# Shaping a minibinder for ribosomal RNA small subunit methyltransferase G

The surface this binder covers is built mostly of helices and loops, with nonpolar and charged side chains lying close together. It belongs to ribosomal RNA small subunit methyltransferase G from Mycobacteriales. All structures and effects on binding here are computed estimates, and none has been checked by experiment.

Target sequence: MLNCAIIGEAMPQDASIADIGSGAGLPGIPLALARPDLSITLIEPLLKRSTFLLEVVEELQLDNVTVVRGRAEEKAIKAEVGTVDVVTSRAVAPLGKLAQWSLPLVTRGGVMIAMKGSSVSEELERDAKIIKKAGGGSAEIQLVGVGIVEEPTHLIRIPRVR

Starting binder, 66 residues: QEFLEEFLEIDETLNKFLEKLIRFLEEFGDDDDREEAKKDLSWLQEFFVDFRRDQLKEILEEEKNQ

The predicted pose of the binder on its target:
Amino acid sequence: MLNCAIIGEAMPQDASIADIGSGAGLPGIPLALARPDLSITLIEPLLKRSTFLLEVVEELQLDNVTVVRGRAEEKAIKAEVGTVDVVTSRAVAPLGKLAQWSLPLVTRGGVMIAMKGSSVSEELERDAKIIKKAGGGSAEIQLVGVGIVEEPTHLIRIPRVR
Amino acid sequence: QEFLEEFLEIDETLNKFLEKLIRFLEEFGDDDDREEAKKDLSWLQEFFVDFRRDQLKEILEEEKNQ
Repeated sequence: MLNCAIIGEAMPQDASIADIGSGAGLPGIPLALARPDLSITLIEPLLKRSTFLLEVVEELQLDNVTVVRGRAEEKAIKAEVGTVDVVTSRAVAPLGKLAQWSLPLVTRGGVMIAMKGSSVSEELERDAKIIKKAGGGSAEIQLVGVGIVEEPTHLIRIPRVR
Repeated sequence: QEFLEEFLEIDETLNKFLEKLIRFLEEFGDDDDREEAKKDLSWLQEFFVDFRRDQLKEILEEEKNQ
């Protein structure tokens, strides 16, 4: 059994997605290629990285991708992006911080999805009050890449309930 | 045959993205960033290929049942 489609399968049909701290476009650009039905916004603060992402979008003609330079927690970025069905991130910050940045961009009934390491359960327990305060509901943790890669990724899903 | 051509186009576009990313990381990334990105892209490339293979298998099985 190949478990390769889990990240793509987590996205509802025709969903709007924001990828926070997209970096070199992972997972945002491969996701856009696999799911042309999705509308994906890449949020990246660093000029060199956001410039690279714009070049990729133009050269590969990715009509379903928009690049926004800035940080997700900034008022101007929140105003520009609005709310989306799913916020994704390859986590570079503590889970509570990711929730504070992500959940305001998630429409009510939507979800944030973060790719975390093996410490995700400890982070979830530690940051539970912060997540609830930010509007997050009950989290689900799923292991992806088992049997495919040596170091599987923990995918944590936190719905926005408030 | 038409569906096979679509799959080949998608794989080609993913390969173009991978080539651009590798060149960017070679120019601006450090060695650790490049190795980590290569692992992630290799995993995503296999994910992409396996996802399309499963769709192709479903199409071929329905044609056999007709």

Each trial mutates the binder and is compared with the parent sequence, meaning the best design up to that point.

## Along the two helices

What happens when Phe17 to Val, Phe24 to Met and Phe47 to His are combined? The starting binder has no reliably modeled position on the target, so these phenylalanines have no known partners. The combination is predicted to be damaging. Its placement is also unresolved, leaving no contacts to explain the result, though losing three phenyl rings may remove useful nonpolar surface.

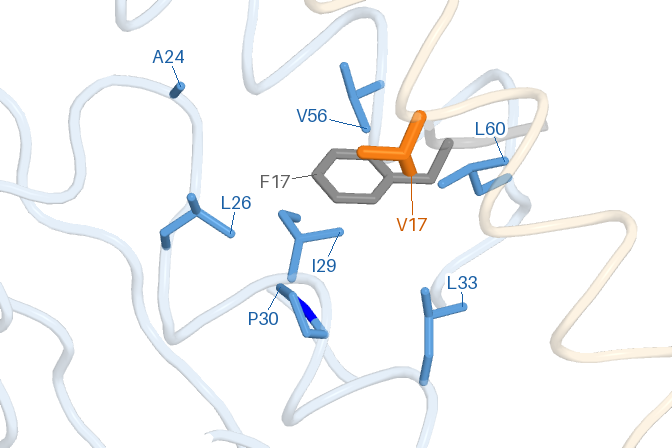
Phe17 to Val, with the old side chain in gray, the new one in orange and target residues, including Ile29, Pro30 and Val56, in blue. The close-ups each come from a single predicted structure, whose polar contacts are dashed; a bond that most other predictions lack is treated as absent in the text.

How does Val49 to Ala, in the second helix, fare? The valine's contacts are unknown. The mutation is predicted to be tolerated, with no real gain. Ala49 makes no consistent contact with the target, which may be why size matters little here.

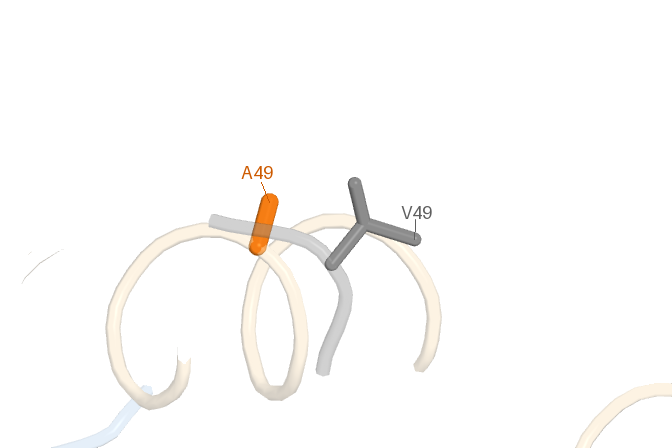
Val49 to Ala, with no target residue near enough to draw.

What about Thr13 to Leu with Asp40 to Ser, one in each helix? Neither original residue has an established partner. Predicted binding stays about level. Leu13 rests against target Leu33 and Leu60, and Ser40 hydrogen-bonds to target Arg90, but these contacts apparently do not add up to an advantage.

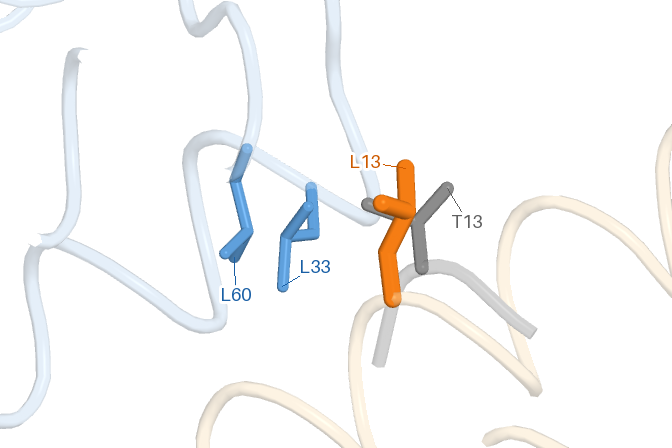
Thr13 to Leu beside target Leu33 and Leu60.

What comes of Phe17 to Leu, Phe28 to Gly and Phe48 to Ile? These span both helices and the connecting loop, and their original contacts are uncertain. The set is predicted to be neutral. Leu17 meets target Ile29, Pro30 and Val56, a reasonable nonpolar match, while Gly28 only grazes target Lys48 and Ile48 finds no lasting partner.

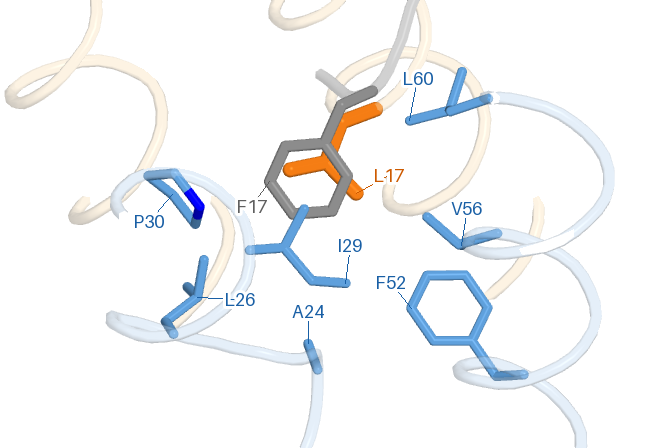
Phe17 to Leu near target Ile29, Pro30 and Val56.

What is the effect of Leu21 to Lys with Asp50 to Ser? Again, the old contacts cannot be assigned. The pair is predicted to diminish binding. The model still settles on no clear placement, so the cause is open; a charge replacing the nonpolar Leu21 is one possibility.

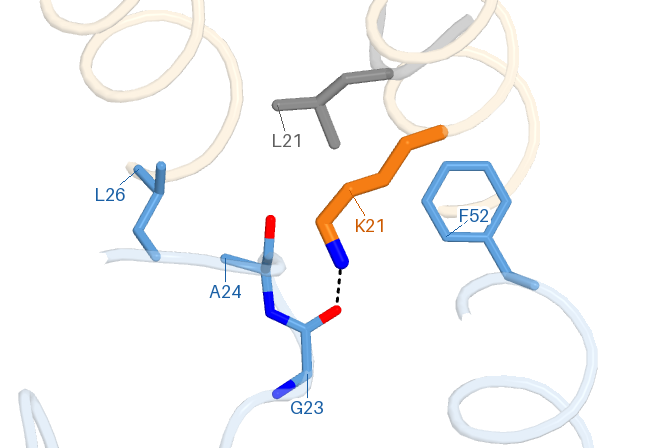
Leu21 to Lys near target Ala24, Leu26 and Phe52.

How do Leu44 to Ile, Phe51 to Lys and Arg52 to Ser affect the second helix? None of the three has known partners beforehand. Together they are predicted to make little difference. Ile44 lies against target Leu26, Ser52 brushes target Met1 and Lys51 holds no steady contact, perhaps too little to matter.

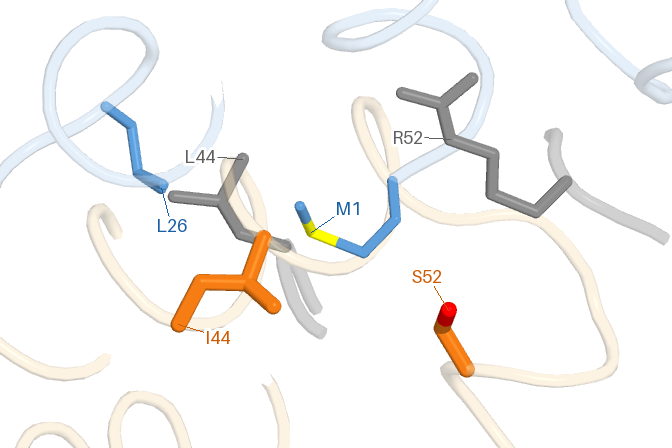
Leu44 to Ile and Arg52 to Ser with target Leu26 and Met1, the old binder overlaid on the new pose.

What does Glu63 to Ala do near the end of that helix? The glutamate has no identifiable partner. Its replacement is predicted to be tolerated. The binder's placement remains uncertain, so this says little about the interface.

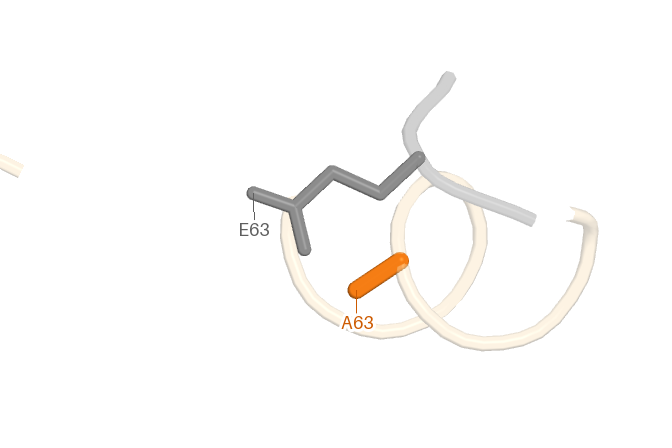
Glu63 to Ala, with the old binder overlaid on the new pose and no target residue in range.

And Thr13 to Leu with Leu21 to Phe, both in the first helix? The old contacts are once more undefined. This pair is predicted to boost binding greatly, and it becomes the parent sequence. Leu13 nestles against target Leu33 and Leu60, while Phe21 covers target Ala24 and Leu26. Two nonpolar contacts, two turns apart, plausibly anchor the helix. Leu13 brought no gain alongside Ser40, which hints that Phe21 matters, but neither mutation is tested alone.

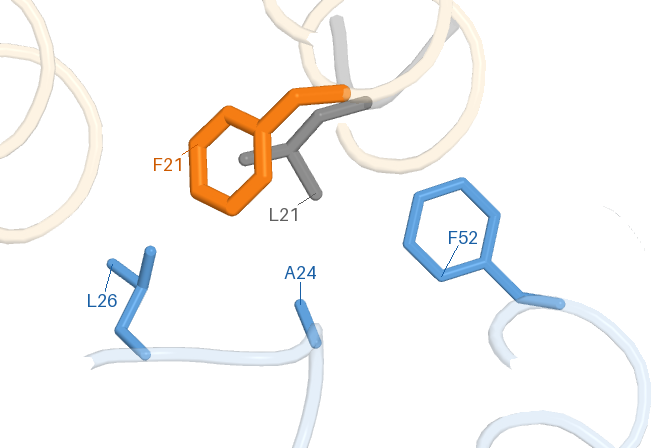
Leu21 to Phe beside target Ala24, Leu26 and Phe52.

## The connecting loop and its flanking helices

What follows from Phe28 to Gln, Ala37 to Leu and Val49 to Ala? Phe28, in the loop, leans on target Lys48, while the other two have no regular contact. The trio is predicted to be advantageous and is carried forward. Gln28 hydrogen-bonds to Lys48, Leu37 lightly touches target Ala24, and Ala49 stays clear. The binder's Asp33 and Glu36 also gain salt bridges to target Arg49. Better polar pairing with this positive patch may explain the gain, though no single mutation can take the credit.

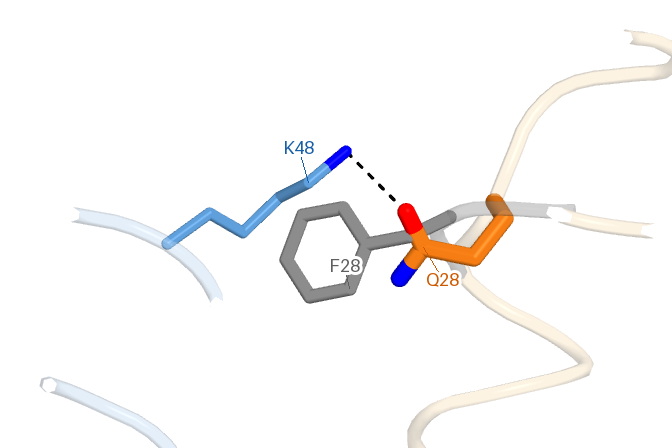
Phe28 to Gln beside target Lys48.

How do Phe24 to Ile and Glu46 to Val fare together? Phe24 spans target Ala24, Lys48, Arg49 and Phe52, whereas Glu46 just reaches target Cys4 and Val149. The modeled effect is damaging. Ile24 keeps only Phe52, and Val46 sits against target Gly145 and Val149. Elsewhere, the binder's Gln28 loses its hydrogen bond and its Glu36 switches from target Arg49 to Arg90. Losing the broad ring at position 24 probably costs more than the new contacts return.

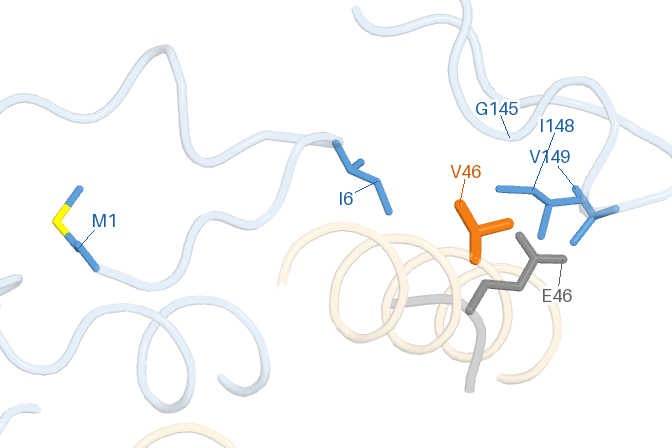
Glu46 to Val near target Ile6, Gly145, Ile148 and Val149.

## The amino terminus and first helix

What does Gln1 to Ser do at the binder's tip? Gln1 makes no persistent contact with the target. The mutation is predicted to boost binding and joins the parent sequence. Ser1 has no stable partner either, although the binder's distant Asp50 gains a hydrogen bond to the backbone of target Cys4. The contacts offer no direct explanation.

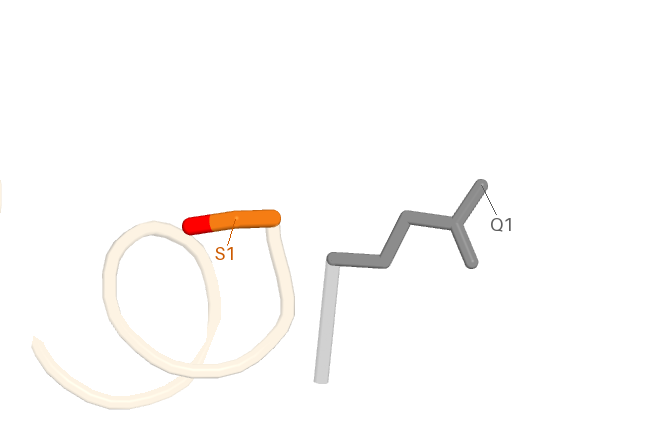
Gln1 to Ser, with no target residue close enough to show.

What changes with Lys16 to Arg? The lysine lies along target Leu60. The swap is predicted to be tolerated, without improvement. Arg16 keeps that contact and hydrogen-bonds to the backbone of target Glu59, but a few contacts lapse elsewhere, including the binder's Gln28 bond to target Lys48. Gains and losses may cancel.

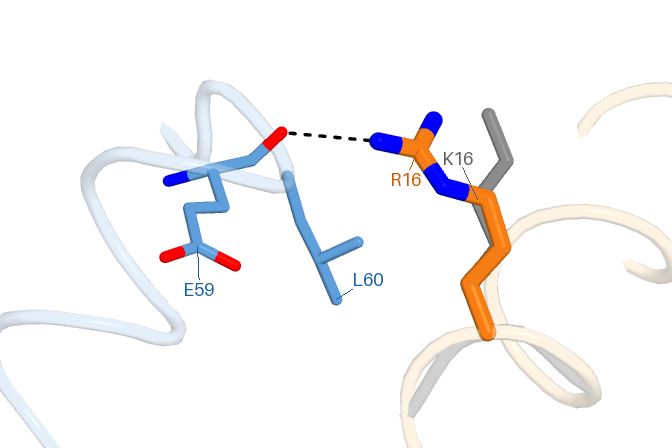
Lys16 to Arg beside target Glu59 and Leu60.

What about Ile10 to Leu with Leu13 to Arg? Ile10 skims target Leu33, and Leu13 presses on both Leu33 and target Leu60. Binding is predicted to diminish. Both new residues contact Leu33, and Arg13 hydrogen-bonds to the backbone of Leu60, but the binder's Phe17 loses its contact with Leu33. A charged group between two leucines is the likelier culprit, though the mutations are not separated.

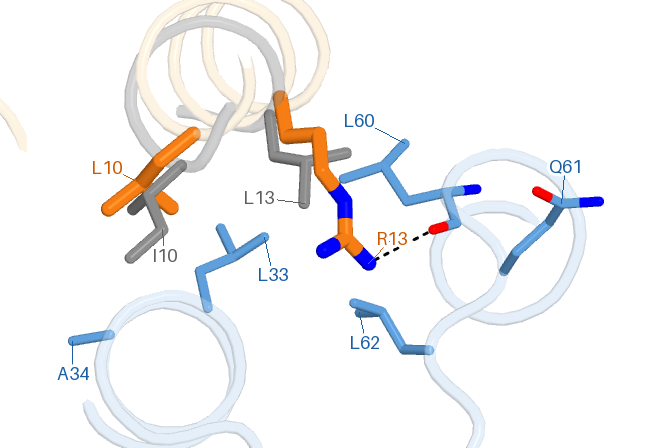
Leu13 to Arg and Ile10 to Leu near target Leu33, Ala34 and Leu60.

How does the charge reversal Glu5 to Arg play out? Glu5 has no dependable contact with the target. The predicted effect is neutral. Arg5 likewise stays off the surface, suggesting that charge here matters little.

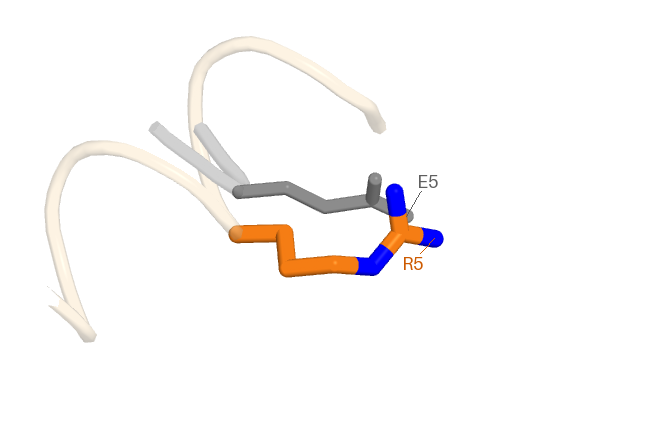
Glu5 to Arg, with no target residue within drawing distance.

## The second helix near the target's amino terminus

What is the effect of Phe51 to His? Phe51 rests on target Ala34. This mutation is predicted to be damaging. His51 still reaches Ala34, while the binder's Phe17 loses touch with target Leu26. The smaller, more polar ring probably suits alanine's methyl group less well.

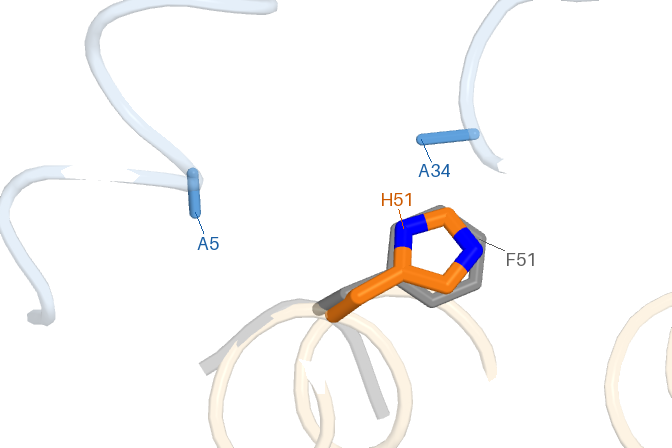
Phe51 to His near target Ala5 and Ala34.

What happens with Asp50 to Met? Asp50 lies against target Leu2, Asn3 and Cys4, hydrogen-bonding to the backbone of Cys4. Methionine is predicted to be tolerated. It reaches instead to target Ile6, Ile148 and Val149, and this nonpolar contact may make up for the lost bond.

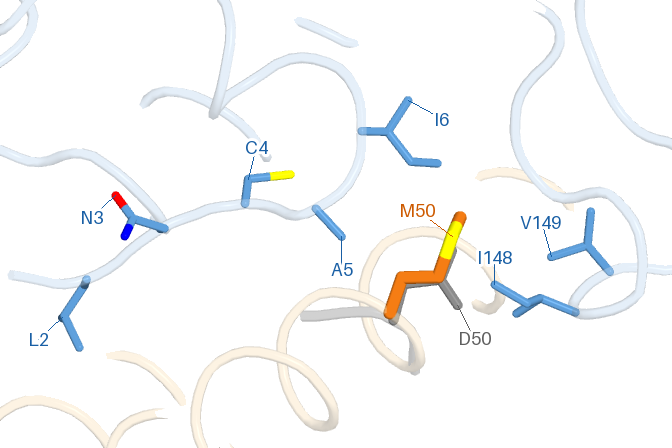
Asp50 to Met among target Leu2, Asn3, Cys4, Ile6, Ile148 and Val149.

And Asp50 to Ile? The parent sequence still has aspartate against target Leu2, Asn3 and Cys4. Modeled binding is again about unchanged. Ile50 contacts only target Ile148, so neither the hydrogen bond nor methionine's wider reach seems essential.

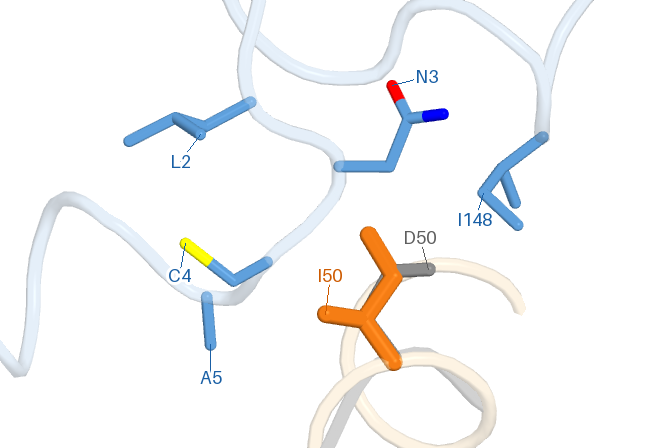
Asp50 to Ile near target Cys4 and Ile148.

What comes of Asp50 to Gly with Asp54 to His? Asp50 has the same partners, and Asp54 sits near the similarly negative target Glu9. The pair is predicted to diminish binding. Both new residues merely graze target Met1, with His54 also brushing target Ala5. Glycine offers no side chain and tends to loosen helices, which may outweigh any relief of repulsion, but histidine could also be responsible.

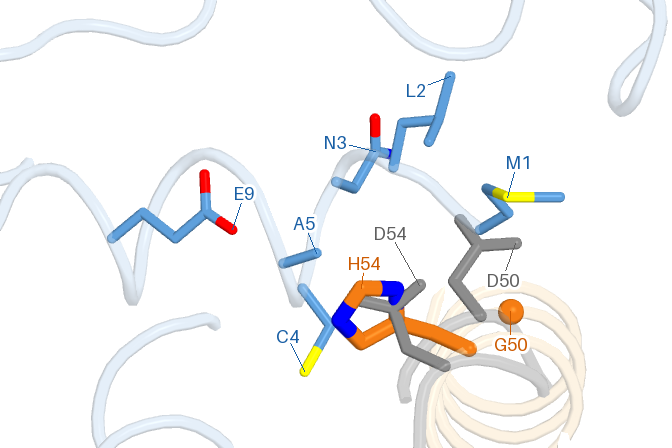
Asp50 to Gly and Asp54 to His near target Met1, Cys4, Ala5 and Glu9.

## What this target wants from a binder

The best design carries Gln1 to Ser, Thr13 to Leu, Leu21 to Phe, Phe28 to Gln, Ala37 to Leu and Val49 to Ala. It has a confidently modeled interface and is predicted to bind far better than the starting binder.

Final sequence: SEFLEEFLEIDELLNKFLEKFIRFLEEQGDDDDREELKKDLSWLQEFFADFRRDQLKEILEEEKNQ

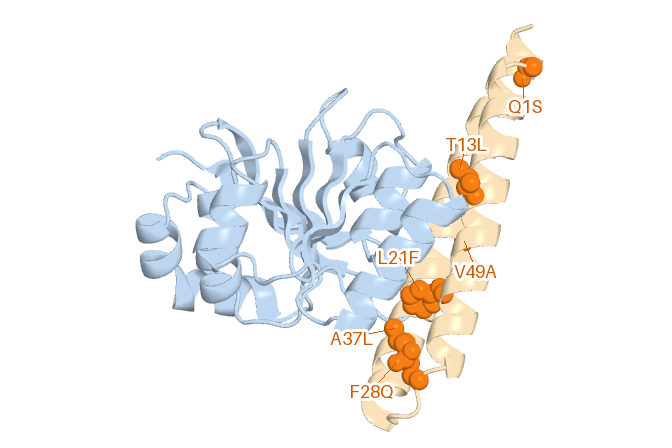
The whole final complex, with the target in pale blue, the binder in pale orange and side chains that differ from the start as orange spheres.

The predictions favor a broad nonpolar face. On the binder's first helix, Leu13 covers target Leu33 and Leu60, while Phe17, Phe21 and Phe24 spread over the patch around target Ala24, Leu26, Pro30 and Phe52. On the second, Trp43 meets target Leu26, Pro27 and Met115, Leu44, Phe47 and Phe48 gather on target Pro30, and Phe51 covers target Ala34.

Around that face, the models favor complementary polar groups. The binder's Gln28 pairs with target Lys48, its Asp33 and Glu36 with target Arg49, its Asp40 with target Arg90, and its Lys20 with target Glu59. Binder position 16 accepts lysine or arginine, and position 50 accepts aspartate, methionine or isoleucine.

The predictions argue against a more polar ring at binder position 51. Less firmly, since these mutations came with others, they disfavor a charge at 13 or 21, a smaller side chain at 24, and glycine at 50.